# Side-chain substitutions in a minibinder against a DUF4325 protein

The starting design was an 87-residue minibinder that laid its second and third helices against a bacterial DUF4325 domain-containing protein.

Target sequence: MKIELKKFGVTLTSRQLGKEASAAFKPSLTQIDKDETVEIIFDGVNTLSPSWADEFLTPLHKEYGNKLFLGHSTNPSILATIKLLEDIGQIEYQVIK

Starting design: NPRPITPEGRRHLAEARRQFEELLRKGATREDLFDLAVNLVQRAAKIRGREAREEDTARILEAFRRHPRPRPFARGLIAAIEAALQQ

Predicted starting complex, target first:
């Protein structure tokens, strides 16, 4: 499954908006097998902040573990946000080159 | 080659200081401060007529790693925004 974050907007900030996006997306997740891989697509996203990402990505990492993949990005806000979440959670995301 | 901060940049920096102080008064976490800083550094780059670079957000991450307490961290974030306005 591929999740295009741009469907939630080009500026993904605010913890509350991250919570709403996570809740809105849950029905789509219940329709797939737990063995299915999930890939996050950052294309079209201009800004990603830690609070938004913590609400959306952290639960996905808990659910899918090594089946969760983060798409390639050179966007500085996305890269910094991922690094911060890894530091805080003491985890390592799998990033596609 | 640091450049002088423009009047728009100075207004942005003044507004950044107000927003960080409001978050600090509310007891915001360092994550909340980081979140605001990402936004404000990107706006600083746009004031300079460019997109944000990895260098701009690296200063935010360095400040996070260096300053475990919120108020010193916010001061580091303001310095990062100022640096972005000078590049």
């Amino acid at each position: 499954m591929k999740i295009e974050l741009k469907k939630f907007g080009v500026t993904l900030t605010s913890r509350q908006l991250g919570k709403e996006a996570s809740a809105a997306f849950k029905p789509s997740l219940t329709q797939i097998d737990k063995d299915e891989t999930v890939e996050i697509i950052f294309d079209g996203v201009n800004t990603l902040s830690p609070s938004w990402a913590d609400e959306f990505l952290t639960p996905l990492h808990k659910e899918y573990g090594n089946k969760l993949f983060l798409g390639h990005s050179t966007n500085p806000s996305i890269l910094a946000t991922i690094k911060l979440l890894e530091d805080i959670g003491q985890i390592e995301y799998q990033v596609i080159k | 080659n640091p450049r002088p901060i423009t009047p728009e940049g100075r207004r942005h920096l003044a507004e950044a200081r107000r927003q960080f102080e409001e978050l600090l008064r509310k007891g915001a976490t360092r994550e909340d401060l980081f979140d605001l800083a990402v936004n404000l550094v990107q706006r600083a780059a746009k004031i300079r007529g460019r997109e944000a670079r990895e260098e701009d957000t690296a200063r935010i991450l360095e400040a996070f790693r260096r300053h475990p307490r919120p108020r010193p961290f916010a001061r580091g974030l303001i310095a990062a925004i100022e640096a972005a306005l000078q590049q």

All structures and outcomes here were predicted by a model rather than measured, and real binding may differ.

On binder helix 2, Glu31 lay near target Asp54 and Ile88, Phe34 rested against Pro50 and Leu84, and Val38 touched Ser77. Binder Asp35 hydrogen-bonded to target Ser49 and Ser51, as did Gln42 to Thr47. On binder helix 3, Thr57, Leu61, Phe64 and Arg65 followed the target's helical surface from Pro76 to Ile88. Each candidate was made from, and compared with, the best design so far, called the incumbent.

## 1. Ala52Trp and Phe64Asp

Combining Ala52Trp with Phe64Asp gave a candidate that was inferior by the score. Binder Ala52, in a loop, had only grazed target Pro76, whereas Phe64 had covered Leu84 and Ile88. A carboxylate would suit that hydrophobic patch poorly, but the candidate could not be placed reliably, and neither substitution could be blamed alone.

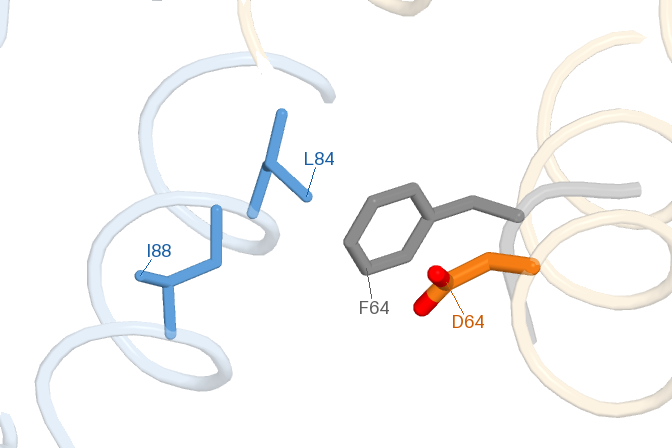
Phe64Asp is shown with the old side chain gray, the new one orange, and target Leu84 and Ile88 blue. Throughout, dashed lines are the polar contacts of just the one model drawn; only those that persist from model to model count as bonds in the text.

## 2. Asp35Tyr

Asp35Tyr made the design less likely to bind, by the model. The aspartate had hydrogen-bonded to target Ser49 and Ser51, including the Ser51 backbone. No dependable arrangement emerged with tyrosine, whose ring may have been too bulky for this polar site.

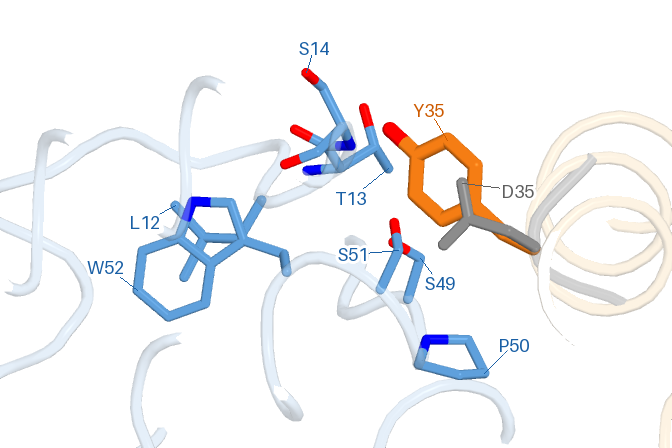
Asp35Tyr is overlaid on the earlier pose, near target Thr13, Ser49, Pro50 and Ser51.

## 3. Phe34Asp

The Phe34Asp candidate was inferior by the score. Phenylalanine had supplied a nonpolar face to target Pro50 and Leu84. With aspartate the binder's position became uncertain, plausibly because burying a charge there would strip away its water without offering a partner.

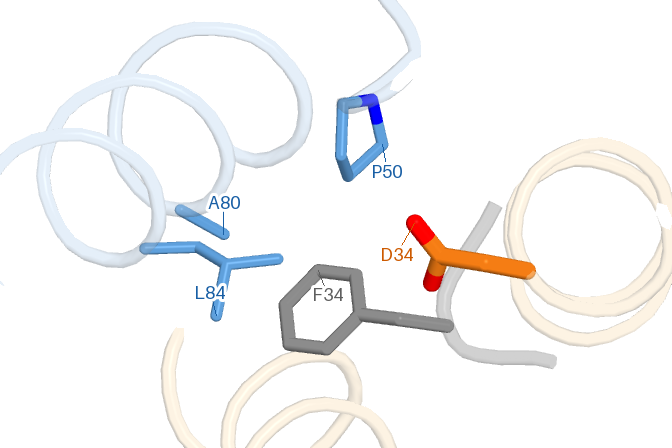
Phe34Asp appears beside target Pro50, Ala80 and Leu84.

## 4. Gln42Ala

With Gln42Ala, the model judged binding less likely. Alanine could not replace glutamine's hydrogen bond to target Thr47, and the complex had no well-defined geometry. That link to a target loop may have helped position helix 2.

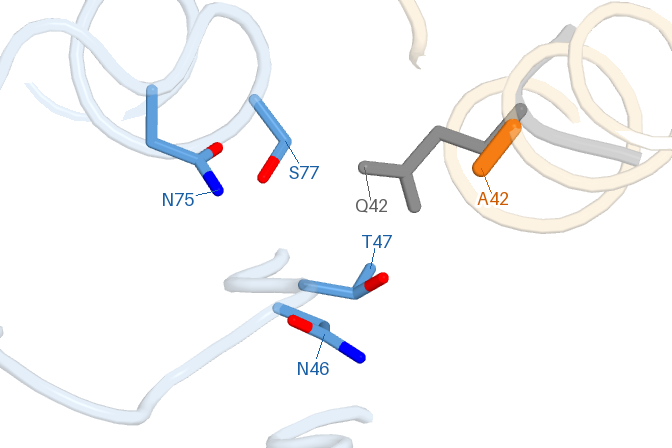
Gln42Ala is drawn with target Asn46, Thr47, Asn75 and Ser77.

## 5. Asp35Phe

Asp35Phe proved inferior by the score. Phenylalanine had no polar group to offer target Ser49 and Ser51, and the model again found no convincing placement. As with tyrosine, a six-membered ring seemed a poor fit.

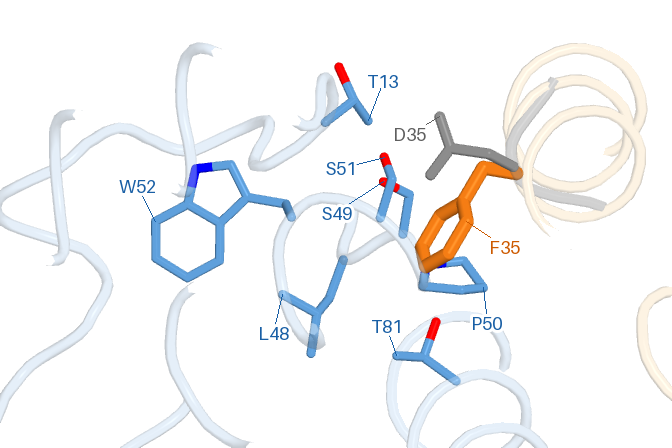
Asp35Phe is overlaid on the earlier pose, near target Ser49, Pro50, Ser51 and Trp52.

## 6. Arg65Pro

Arg65Pro left the candidate less likely to bind, by the model, so the starting design remained the incumbent. Arginine had formed a salt bridge with target Asp87. Proline removes that charge and can also distort a helix, but the predicted complex was too uncertain to separate these effects.

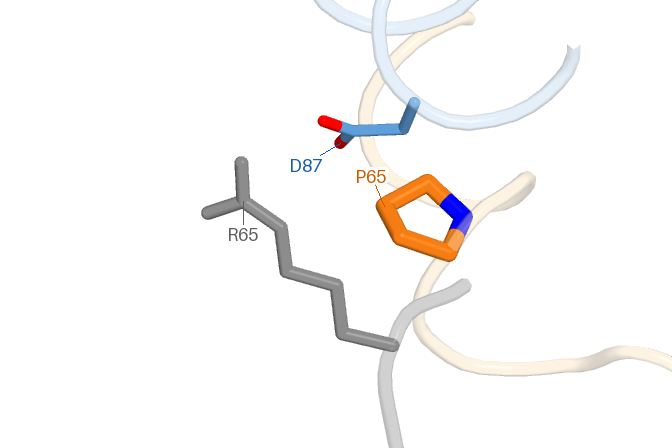
Arg65Pro is shown with target Asp87.

## 7. Glu31Met

Glu31Met was far superior by the score. Glutamate had touched target Ile88 while holding its negative charge close to Asp54. Methionine instead settled against target Pro50, Ser51 and Asp54, probably replacing repulsion with neutral packing. This candidate became the incumbent.

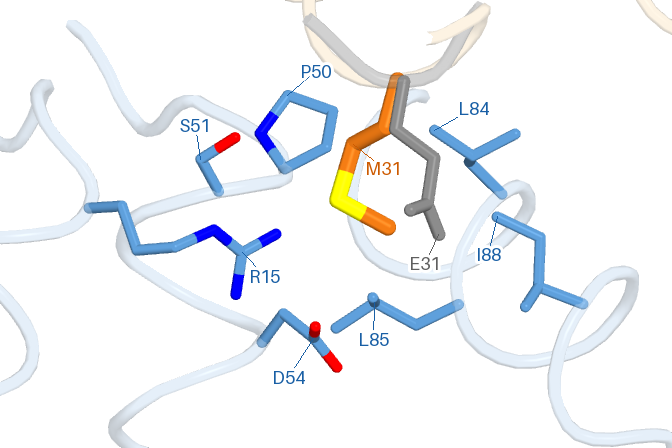
Glu31Met appears among target Arg15, Pro50, Ser51, Asp54 and Ile88.

## 8. Asp35Glu

By the score, Asp35Glu was inferior to the new incumbent. Glutamate kept the hydrogen bonds to target Ser51 and added contact with Pro50, but binder Gln42 lost its bond to target Thr47. Accommodating the extra methylene may have shifted helix 2.

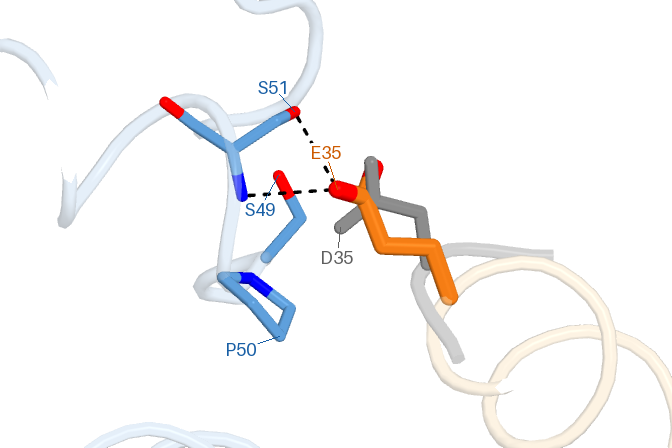
Asp35Glu is drawn beside target Ser49, Pro50 and Ser51.

## 9. Asp35His

The Asp35His candidate was about as likely to bind as the incumbent, by the model, and was not retained. Histidine gave up the hydrogen bonds to target Ser51 and lay against Thr13, Ser49 and Pro50. Binder Gln42 and Thr57 also lost their respective interactions with target Thr47 and Pro76. The new packing may have compensated, suggesting that aspartate's bonds were not indispensable in this background.

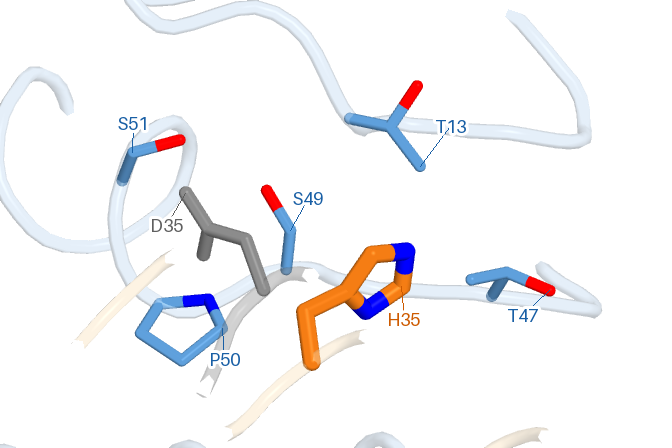
Asp35His is shown with target Thr13, Thr47, Ser49, Pro50 and Ser51.

## 10. Thr57Met

Thr57Met made binding more likely, by the model, and was carried forward. Threonine had contacted target Pro76 and Ala80, and methionine reached Ser77 as well. Fuller coverage of this helix apparently outweighed the contacts lost between binder Met31, Phe34 and Val38 and target Ser51, Ala80 and Ser77, respectively.

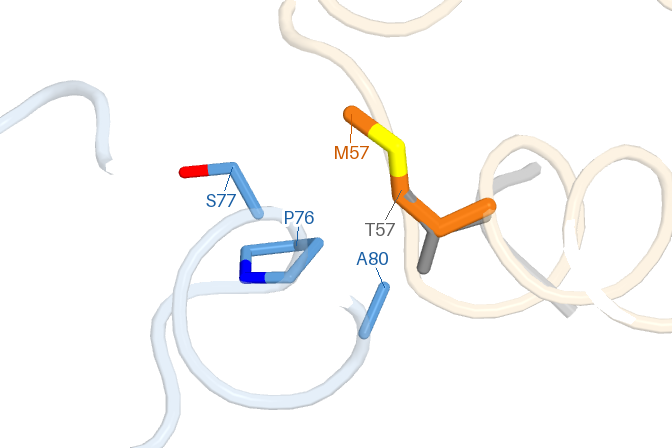
Thr57Met appears beside target Pro76, Ser77 and Ala80.

## 11. Phe64Met

Phe64Met was far inferior by the score. The ring had spanned target Leu84 and Ile88, whereas methionine reached only Leu84, and the salt bridge from binder Arg65 to target Asp87 disappeared. Hydrophobicity alone seemed insufficient at this position without a broad, rigid surface.

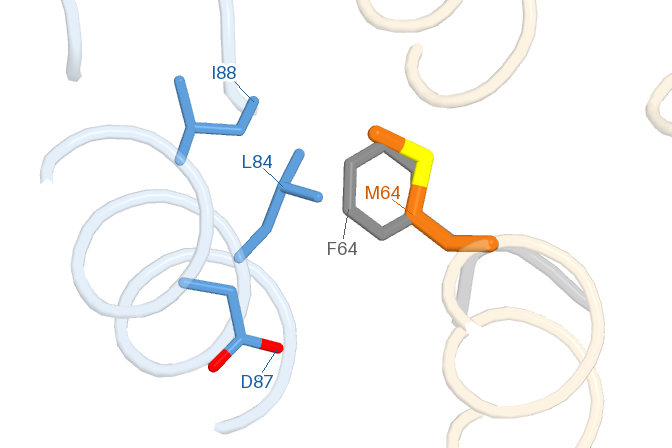
Phe64Met is drawn with target Leu84, Asp87 and Ile88.

## 12. Asp32Glu and Phe64Trp

Together, Asp32Glu and Phe64Trp were superior by the score, and both entered the incumbent. Binder residue 32 only brushed target Ser51 in either form. Tryptophan preserved the packing against target Leu84 and Ile88 and added a hydrogen bond to Asp87, which phenylalanine's ring cannot donate.

Elsewhere, binder Met31 regained target Ser51, Gln42 bonded to the Asn46 backbone, and binder Glu54 met target Leu79. The contributions of the two substitutions were not separated.

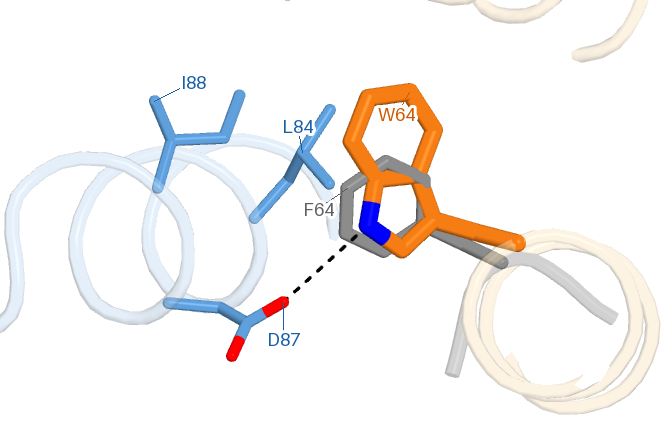
Phe64Trp is shown beside target Leu84, Asp87 and Ile88.

## 13. Met31Lys

Met31Lys made the design far less likely to bind, by the model. Lysine kept contact with target Pro50, reached Ile88 and formed a salt bridge with Asp54, but it also approached the positive Arg15. With both charges nearby on the target, this site appeared to suit neutral methionine better than either glutamate or lysine.

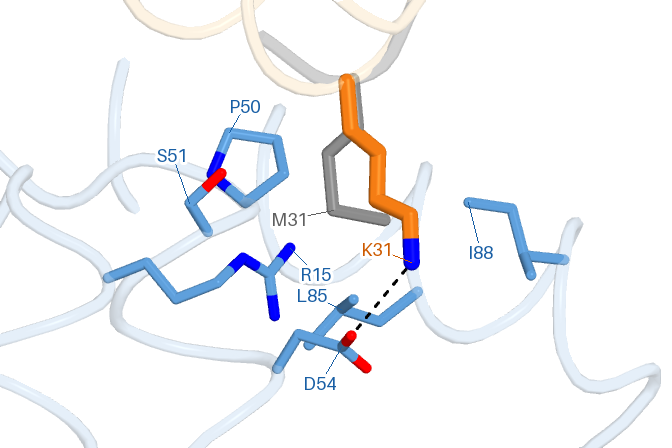
Met31Lys appears among target Arg15, Pro50, Asp54 and Ile88.

## 14. Glu32Gln and Met57His

The candidate carrying Glu32Gln and Met57His was far inferior by the score. Binder residue 32 lost its marginal contact with target Ser51, while histidine met the same Pro76, Ser77 and Ala80 as methionine. Binder Gln42 lost its bond to target Asn46, and binder Glu54 left target Leu79. A stiffer, more polar side chain at 57 might have altered the seating, although the paired change left the cause unresolved.

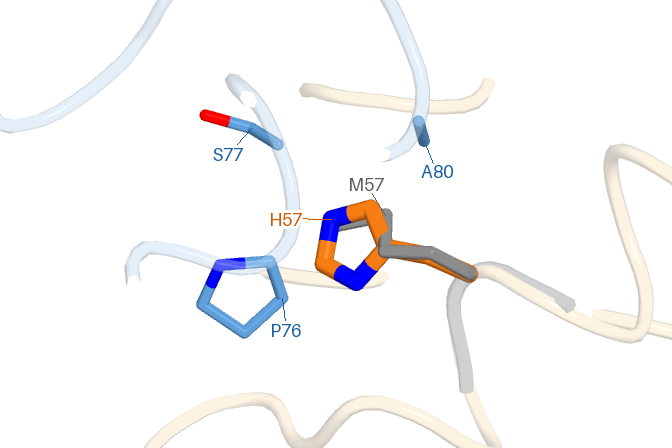
Met57His is drawn with target Pro76, Ser77 and Ala80.

## 15. Asp35Glu and Leu61Pro

With Asp35Glu and Leu61Pro, the model rated binding far less likely. Binder Asp35 had bonded to target Ser49 and Ser51, and Leu61 had nestled among target Ala80, Lys83 and Leu84. The candidate had no trustworthy placement. Glutamate had already been unfavorable alone, and proline plausibly added to the cost by removing packing and disrupting helix 3.

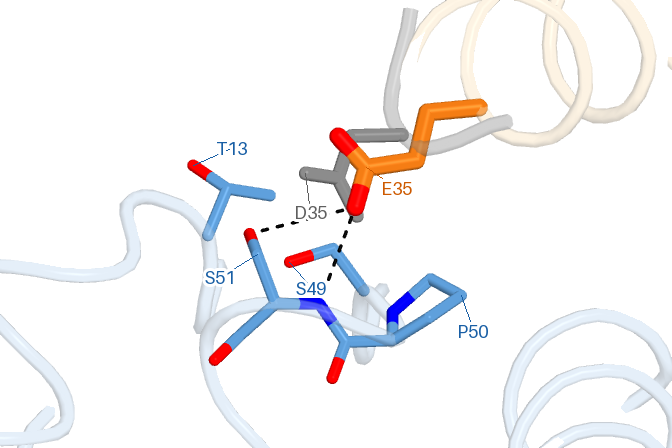
Asp35Glu is shown near target Thr13, Ser49, Pro50 and Ser51.

## 16. Arg53Thr

Arg53Thr was superior by the score and was kept. This binder loop position only skimmed target Pro76 before and after, so its own contacts did not explain the gain. Binder Val38 newly touched target Ser49, which may reflect an indirect adjustment.

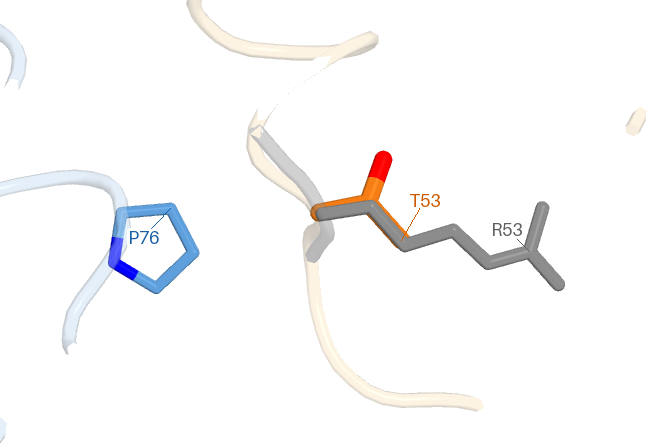
Arg53Thr appears with target Pro76.

## 17. Gln42Gly

Gln42Gly was less likely to bind than the incumbent, by the model. Glutamine had hydrogen-bonded to target Thr47 and the Asn46 backbone. Glycine made no lasting contact, and binder Val38 parted from target Ser49. As with alanine, the likely cost was losing a polar side chain long enough to reach the target loop.

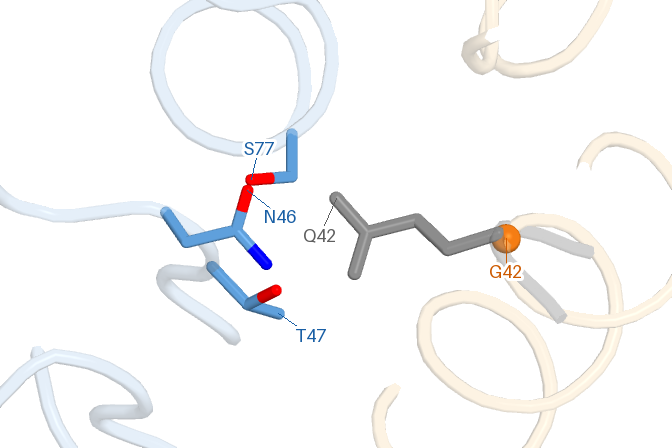
Gln42Gly is drawn beside target Asn46, Thr47 and Ser77.

## The final design

Candidate 16 was the best overall and was far superior to the start by the score. It carried Glu31Met, Asp32Glu, Arg53Thr, Thr57Met and Phe64Trp, and its interface was predicted with confidence.

Final sequence: NPRPITPEGRRHLAEARRQFEELLRKGATRMELFDLAVNLVQRAAKIRGREATEEDMARILEAWRRHPRPRPFARGLIAAIEAALQQ

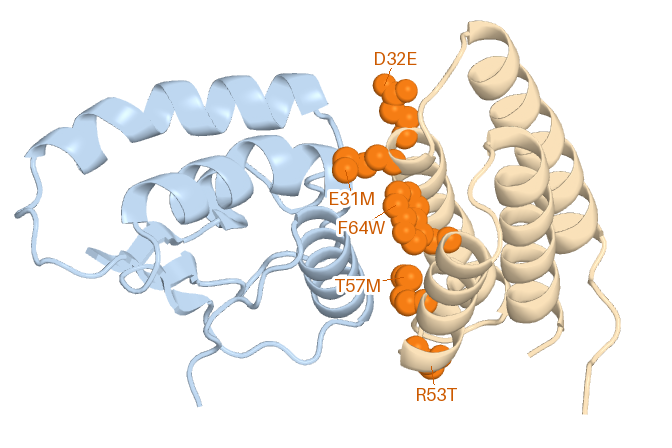
The final complex is shown with the target pale blue, the binder pale orange, and side chains that differ from the start as orange spheres.

## What this target wants from a binder

On binder helix 2, the predictions favored neutral methionine at 31, near target Arg15 and Asp54, and hydrophobic phenylalanine at 34, against target Pro50 and Leu84. They favored compact aspartate at 35 for target Ser49 and Ser51, with histidine roughly equivalent, and a long hydrogen-bonding glutamine at 42 for target Asn46 and Thr47.

On binder helix 3, they favored a nonpolar ridge of Met57, Leu61 and an aromatic residue at 64, where tryptophan could cover target Leu84 and Ile88 while bonding to Asp87. Threonine was preferred to arginine at loop position 53, for unclear reasons.

The predictions argued against either charge at binder position 31, aspartate at 34, glutamate or large aromatic rings at 35, truncation at 42, methionine at 64, and proline within helix 3.